# Shaping a nanobody against the PLEKHN1 PH domain

The target is the PH domain of human Pleckstrin homology domain-containing family N member 1 (PLEKHN1).

Target sequence: AVCASRVKLQHLPAQEQWDRLLVLYPTSLAIFSEELDGLCFKGELPLRAVHINLEEKEKQIRSFLIEGPLINTIRVVCASYEDYGHWLLCLRAVTHRE

Starting nanobody: EVQLVESGGGLVQPGGSLTLSCAASGFTVSDHPMAWYRQAPGKKRELVAGIKSDGSTNYADSVKGRFTISRDNAKNSVYLQMNSLRAEDTAVYYCAAGSKFGGEPLPYTPYWGQGTLVTVSS

Computed backbone of the complex, before any changes:
């Protein structure tokens, strides 16, 4: 994996946040929940189907948005600014211009 | 059982108009992002228009101002109004439904209809 951390996911427009392990692979984002028996796979988003929105307003709450025509927008809230900084670097590395 | 059934395709002259319909069953269209894609012979399938659960819409640059996506929740249907049609709009048009991530995230598995052919020819 290129990057992984615990995050809170919010599936807009819903207000509820979900505790998830978010894992970045070179071509996809995988979403897991941490259960008593281990990790439970919740979903995978191909990077070609989405784009990452890094608006300044989201930076203030350590978050970025995952957008795409076939998903409702997902807000990813990082646990710390250190995690947020690592995610930005990793995401730029895998979503660089062709 | 999830089904998407497109209708309304046909032969039309350049400059004409056509309305495509997508009737959905097995889920509520307002809970899912919905989109129209098209595929012309020898080309890759491309996004035409999308409408999200909150009603926000997006369009490919090539169709902005000419095409309008809409949703009728009572009929559980999505529509594509196509105006000022051009030869390059000739394609098979597909309705697509995206994943719902409401209270419980689901795997990313878009559903596709079988398509409806639109031919723009003089």

The site combines a target loop, Gly68 to Asn72, with neighbouring strands. On those strands, hydrophobic Leu9, Ile31, Leu45 and Ile74 mix with polar His11, Arg20, Lys42 and Glu44. Numbering is sequential along each chain, with no antibody scheme.

At the start, binder Pro33, Tyr37, Ala96, Tyr108 and Pro110 surround target Leu70, while the binder's CDR3 loop reaches onto the strands. All structures and binding effects here are computed, and none is measured. Each step alters the reference, meaning the best design so far.

## Around the target loop and the nearby strand

Q: Suppose Ala96Val were present in CDR3. Would the nanobody become a poorer binder?

A: No, it is predicted to be about as good, and the reference stays. Both side chains rest against target Leu70, so valine's extra methyl groups find no new partner. Binder Tyr108 also loses touch with target Ala49.

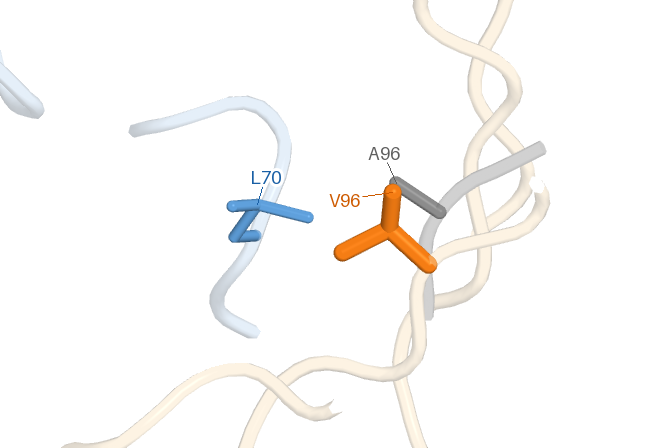
Ala96Val beside target Leu70, with the old side chain gray, the new one orange and the target blue. In every panel, a dashed line is a polar contact in that particular model; the text follows the consensus of the predictions, so the two can differ.

Q: How does the CDR3 variant Gly103Pro + Pro107Leu stack up against the reference?

A: Ahead of it in predicted binding, so both changes carry forward. Binder Pro107 only grazed target Gly43, whereas Leu107 lies against target Phe41. Binder position 103 gives up a faint contact with target Trp18. Elsewhere, binder Phe101 reaches that tryptophan, and binder Leu106 gains a backbone hydrogen bond with target Glu44 and contact with target Leu45. Relocating a rigid proline may fit CDR3 to the strand, though neither change is tested alone.

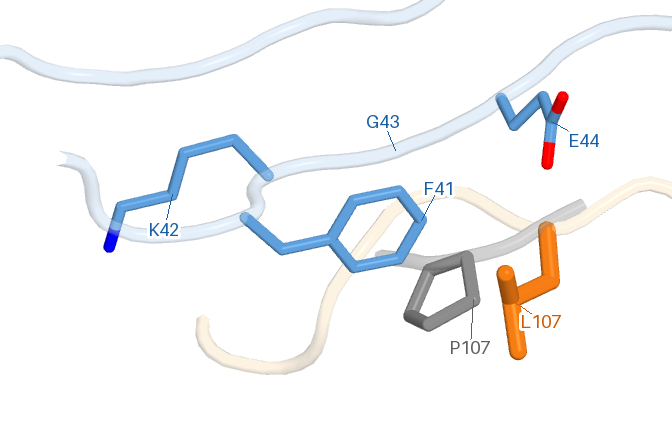
Pro107Leu near target Phe41, Lys42, Gly43 and Glu44.

Q: In which direction does Pro33Phe + Ser53Asn, in CDR1 and CDR2, push binding?

A: Steeply downward in the prediction. In the reference, binder Pro33 sits against target Leu70 and Ile71, and binder Ser53 hydrogen-bonds to target Asn72. The variant cannot be placed reliably, so its contacts are unknown. Crowding by phenylalanine is one possible cause.

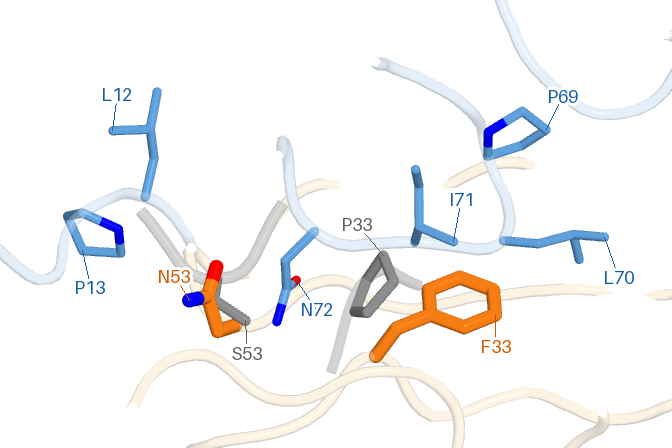
Pro33Phe + Ser53Asn with target Leu12, Pro13 and Pro69 to Asn72.

## CDR3 across the strands

Q: Suppose Ser99Asn + Lys100Asn + Leu106Tyr were present. Would binding be poorer?

A: No, it is predicted to be better, and this becomes the reference. Binder Leu106 touched target Leu45 and made backbone bonds with target Lys42 and Glu44. Tyrosine instead spreads over target Leu9, His11, Arg20, Ile31 and Lys42, hydrogen-bonding to His11 and Arg20. A ring tipped with a hydroxyl plausibly suits this partly greasy, partly polar patch.

Binder Asn99 forms a backbone bond with target Leu70, which serine only brushed in the previous reference. Binder Asn100 meets target Asn72, where lysine had no lasting partner. Binder Phe101 gains target Ile31, Glu44 and Leu45, while binder Ser53 releases target Asn72. The credit belongs to the combination.

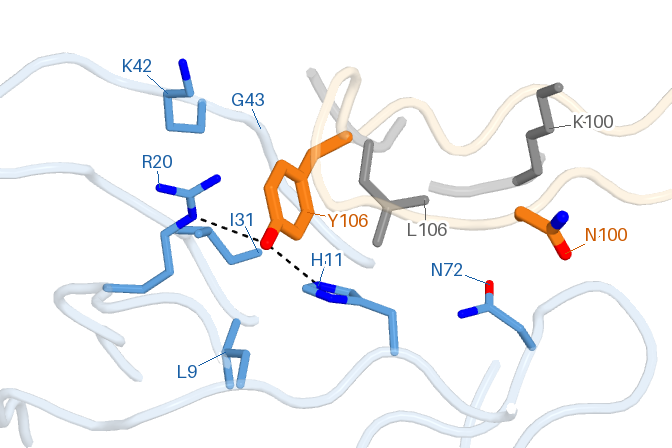
Leu106Tyr + Lys100Asn with target Leu9, His11, Arg20, Ile31, Lys42 and Asn72.

Q: How does Gly102Ser compare with the reference on binding?

A: It is modelled far behind. Glycine skims target His11, and serine holds no stable contact. Binder Phe101 loses target Ile31 and Glu44, and binder Asn100 loses target Asn72, although new hydrogen bonds appear elsewhere. Glycine may permit a backbone turn that serine resists.

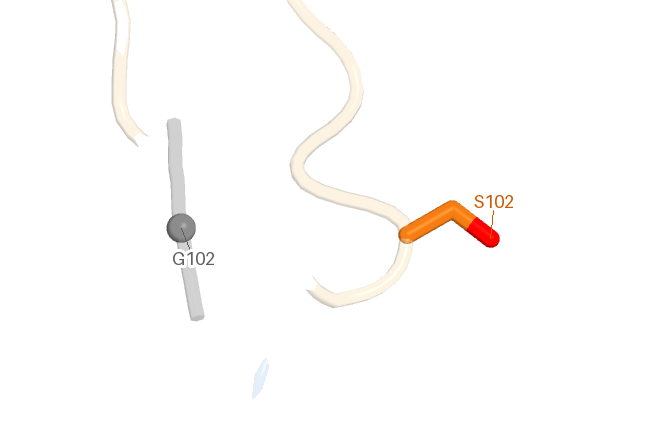
Gly102Ser, with the old binder laid onto the new pose and no target residue near enough to draw.

Q: In which direction does Pro105Asp push binding?

A: Upward, by prediction, and the change is kept. Proline had no stable contact, and aspartate only brushes target Lys42. Next door, binder Tyr106 gains backbone bonds with target Lys42 and Glu44 and reaches target Ile74, while losing its bond to target Arg20. Binder Phe101 lets go of target Ile31 and Glu44. Removing proline may free the backbone to pair with the target strand.

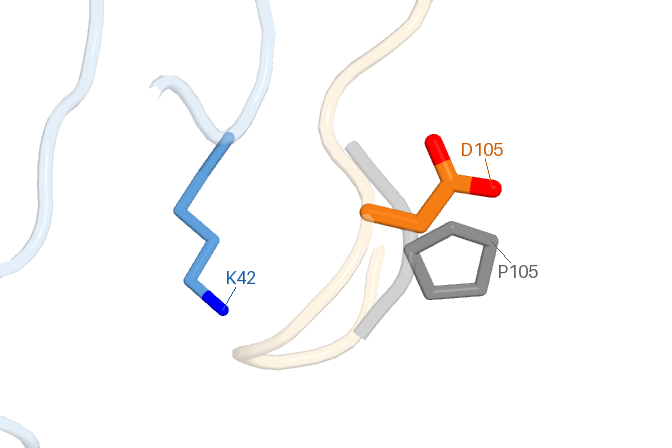
Pro105Asp beside target Lys42.

Q: Suppose Tyr106Arg were present. Would the nanobody bind more poorly?

A: Yes, far more poorly in the model. Tyrosine's broad packing and hydrogen bonds give way to glancing contacts along target Phe41 to Glu44. Binder Glu104 also loses its salt bridge to target Arg20. A positive side chain probably suits neither the hydrophobic patch nor its basic neighbours.

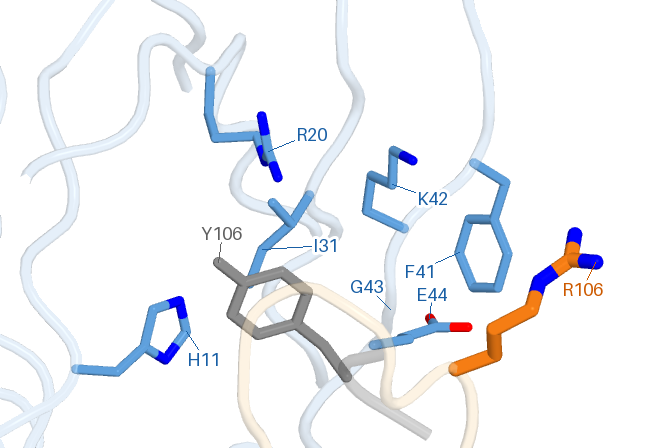
Tyr106Arg with target His11, Arg20, Ile31 and Phe41 to Glu44.

Q: How does Asp105Gly stack up against the reference?

A: Roughly level in predicted binding, so aspartate stays. Either residue merely grazes target Lys42. Binder Glu104 loses its salt bridges, perhaps offset by new hydrogen bonds from binder Pro103 to target Lys42 and binder Tyr106 to target Arg20. The earlier gain at position 105 thus seems to owe more to losing proline than to adding charge.

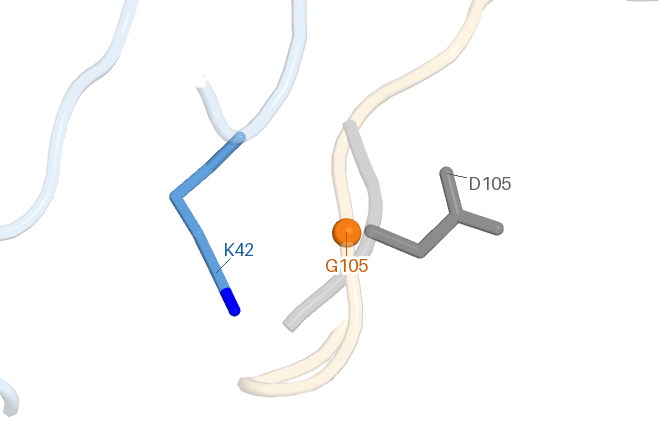
Asp105Gly beside target Lys42.

## Where the target loop meets the strands

Q: Which way does Tyr108Ile, in CDR3, push binding?

A: Downward, as computed. Tyrosine spans target Pro46, Ala49 and Ile71, whereas isoleucine touches target Leu45 and Ile71. Binder Ala96 also comes away from target Leu70. The longer, flatter side chain probably bridges this junction better.

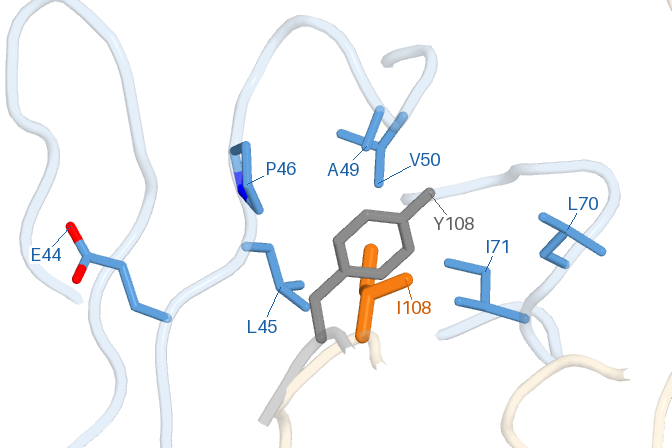
Tyr108Ile with target Leu45, Pro46, Ala49, Leu70 and Ile71.

Q: Suppose CDR3 carried Asn99Tyr. Would this make a poorer binder?

A: Yes, a much poorer one is predicted. Both residues make the same backbone hydrogen bond with target Leu70, so the contacts do not explain the drop.

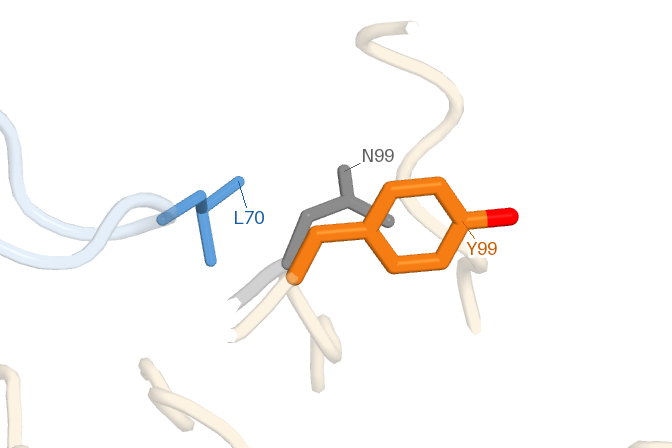
Asn99Tyr beside target Leu70.

Q: How does Pro33Leu + Pro103Gln + Glu104Ile, spanning CDR1 and CDR3, fare against the reference?

A: It falls far behind in the prediction. No trustworthy bound arrangement emerges, so only the old contacts are known. Binder Pro33 rests on the target loop, binder Pro103 on target His11 and Trp18, and binder Glu104 pairs with target Arg20 and Lys42. Isoleucine cannot form those salt bridges, but any of the changes could contribute.

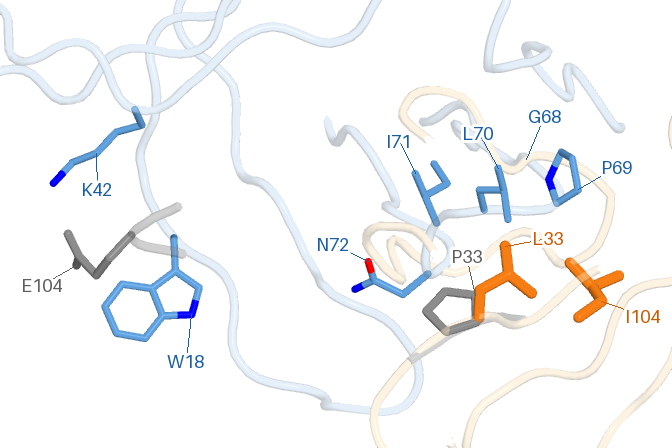
Pro33Leu + Glu104Ile laid onto the earlier design's pose, with target Trp18, Lys42 and Gly68 to Asn72.

Q: In which direction does Phe101Lys + Tyr106Leu, in CDR3, move binding?

A: Sharply downward in the model. Phenylalanine nestles among target Leu45, Ile71 and Ile74, while lysine finds no lasting partner, plausibly because burying its charge is costly. Binder Leu106 keeps the backbone pairing but covers less of the strands than tyrosine. Binder Asn99 also loses its bond to target Leu70.

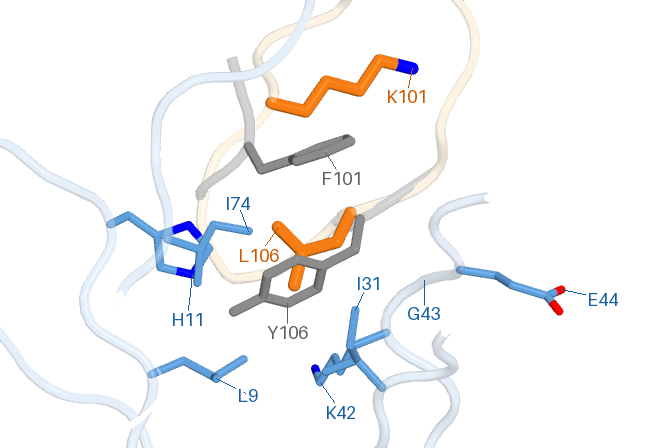
Phe101Lys + Tyr106Leu with target Leu9, His11, Ile31, Lys42, Glu44 and Ile74.

Q: Suppose Gly98Trp + Asn99Tyr + Glu104Gln were present in CDR3. Would binding suffer?

A: Yes, it is expected to suffer greatly. Tryptophan presses on target Leu70, which glycine scarcely reached, but binder position 99 loses its backbone bond there. Binder Tyr37 and Ala96 also leave Leu70, and binder Leu47 leaves target Pro69. Neutral glutamine trades glutamate's salt bridges for a backbone hydrogen bond to target Lys42. The added bulk may displace the target loop from its seat.

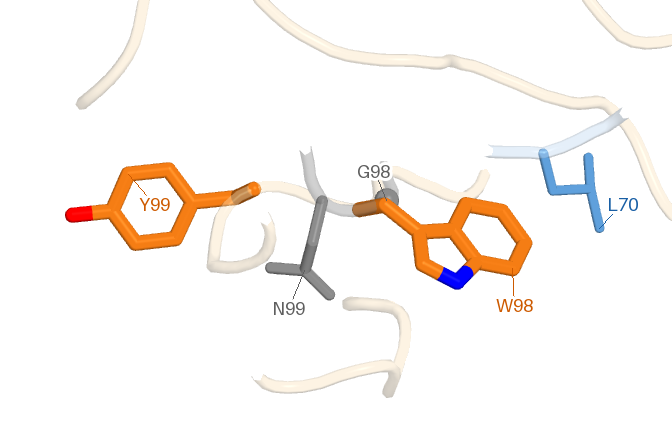
Gly98Trp + Asn99Tyr near target Leu70, with the old binder laid onto the new pose.

Q: How does Pro33Met + Gly102Asn + Pro103Gly, in CDR1 and CDR3, measure up to the reference?

A: Its computed binding is far behind. Methionine keeps proline's contacts and adds target Pro69, while asparagine only skims target His11 and Trp18. Binder Gly103 retains a backbone bond to target Arg20 but lacks proline's packing against His11 and Trp18. Binder Phe101 loses its bond to target Asn72. An altered CDR3 turn is a plausible cause, given the Gly102Ser result.

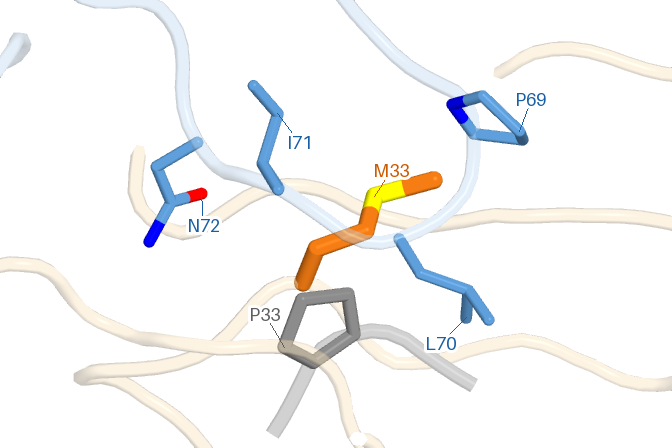
Pro33Met with target Pro69, Leu70, Ile71 and Asn72.

## The surface around target His11

Q: In which direction does the CDR3 combination Ala97His + Pro103Met + Glu104Tyr push binding?

A: Strongly downward, by prediction. Histidine, like alanine, hardly reaches target Leu70. Methionine keeps target Trp18 and Arg20 but loses His11. Tyrosine makes a backbone hydrogen bond to target Lys42 in place of the salt bridges. Lost charge pairing may contribute, although Asp105Gly sheds the same bridges at no clear cost.

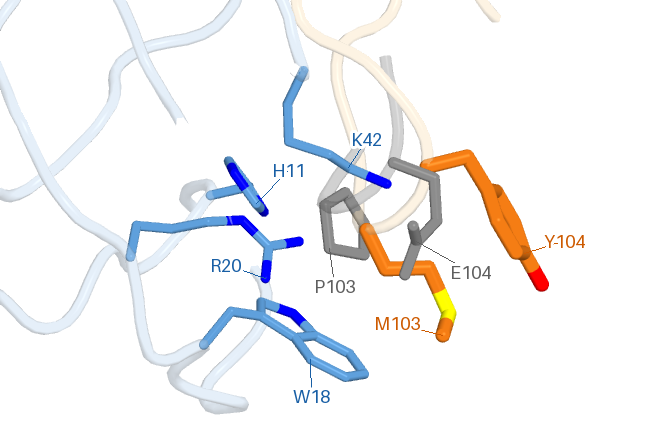
Pro103Met + Glu104Tyr with target His11, Trp18, Arg20 and Lys42.

Q: Suppose Tyr106Leu were present alone. Would the nanobody become a poorer binder?

A: Yes, a far poorer one in the model. Leucine preserves the backbone bonds with target Lys42 and Glu44. It loses target Leu9, Gly43 and Ile74, along with the hydrogen bond to target His11. This isolates the value of the tyrosine side chain, and suggests that its loss could alone explain the Phe101Lys + Tyr106Leu result.

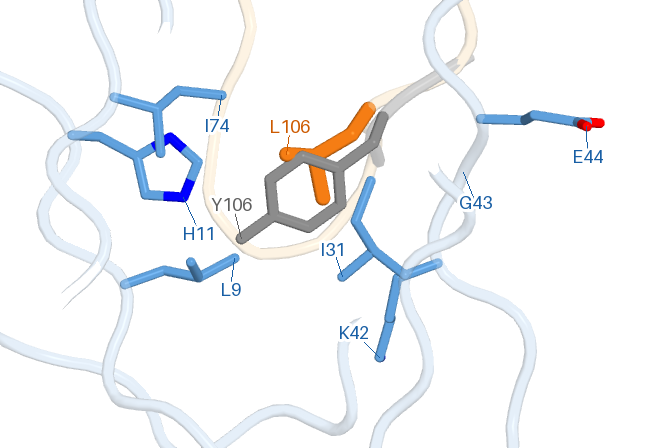
Tyr106Leu with target Leu9, His11, Ile31, Lys42 to Glu44 and Ile74.

Q: How does Phe101Leu + Tyr106Leu + Tyr108Lys stack up against the reference?

A: Far behind it in predicted binding. With these CDR3 rings gone, the nanobody shifts on the target. Binder Leu101 keeps target Leu45 and Ile74 and swaps Ile71 for Ile31 and Gly43, but binder Leu106 and Lys108 hold no stable contacts. Binder Pro103 and Glu104 lose their links to target Arg20. The rings may jointly hold CDR3 in place.

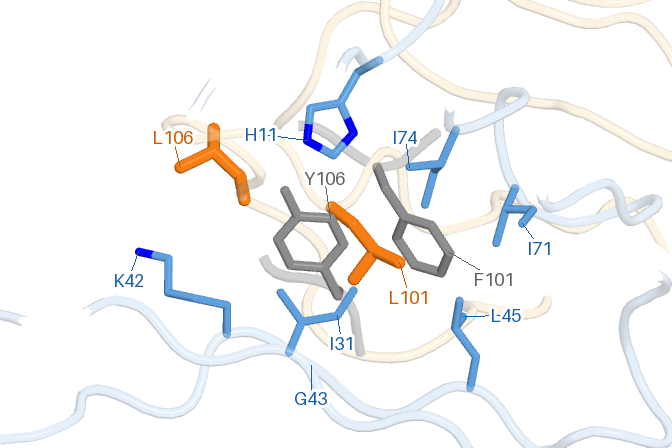
Phe101Leu + Tyr106Leu with target His11, Ile31, Gly43, Leu45, Ile71 and Ile74.

## The whole interface

The best design carries Ser99Asn + Lys100Asn + Gly103Pro + Pro105Asp + Leu106Tyr + Pro107Leu. It is predicted to bind far better than the start, and its interface is modelled with confidence.

Final sequence: EVQLVESGGGLVQPGGSLTLSCAASGFTVSDHPMAWYRQAPGKKRELVAGIKSDGSTNYADSVKGRFTISRDNAKNSVYLQMNSLRAEDTAVYYCAAGNNFGPEDYLYTPYWGQGTLVTVSS

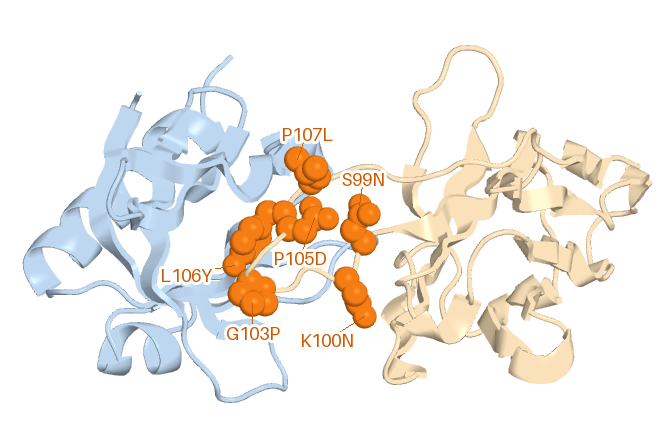
The final complex, with the target pale blue, the binder pale orange and side chains that differ from the start as orange spheres.

The predictions favor a binder that grips both loop and strands. Around target Pro69 to Ile71, they favor retaining binder Pro33, Tyr37, Leu47 and Lys52, with a small hydrophobic residue at 96 and asparagine over tyrosine at 99.

On the strands, the clearest preference is binder Tyr106, which combines ring packing, a hydrogen bond to target His11 and backbone pairing. Single changes also support tyrosine at binder position 108, glycine at 102, and aspartate or glycine over proline at 105. Hydrophobic Phe101, rigid Pro103 and acidic Glu104 look worth keeping in the binder, though they are changed only in combinations.

The predictions argue against leucine or arginine at binder position 106, isoleucine at 108, and added bulk at 99 or 102. Larger residues at 33, 97 and 98 are also suspect, with less certainty.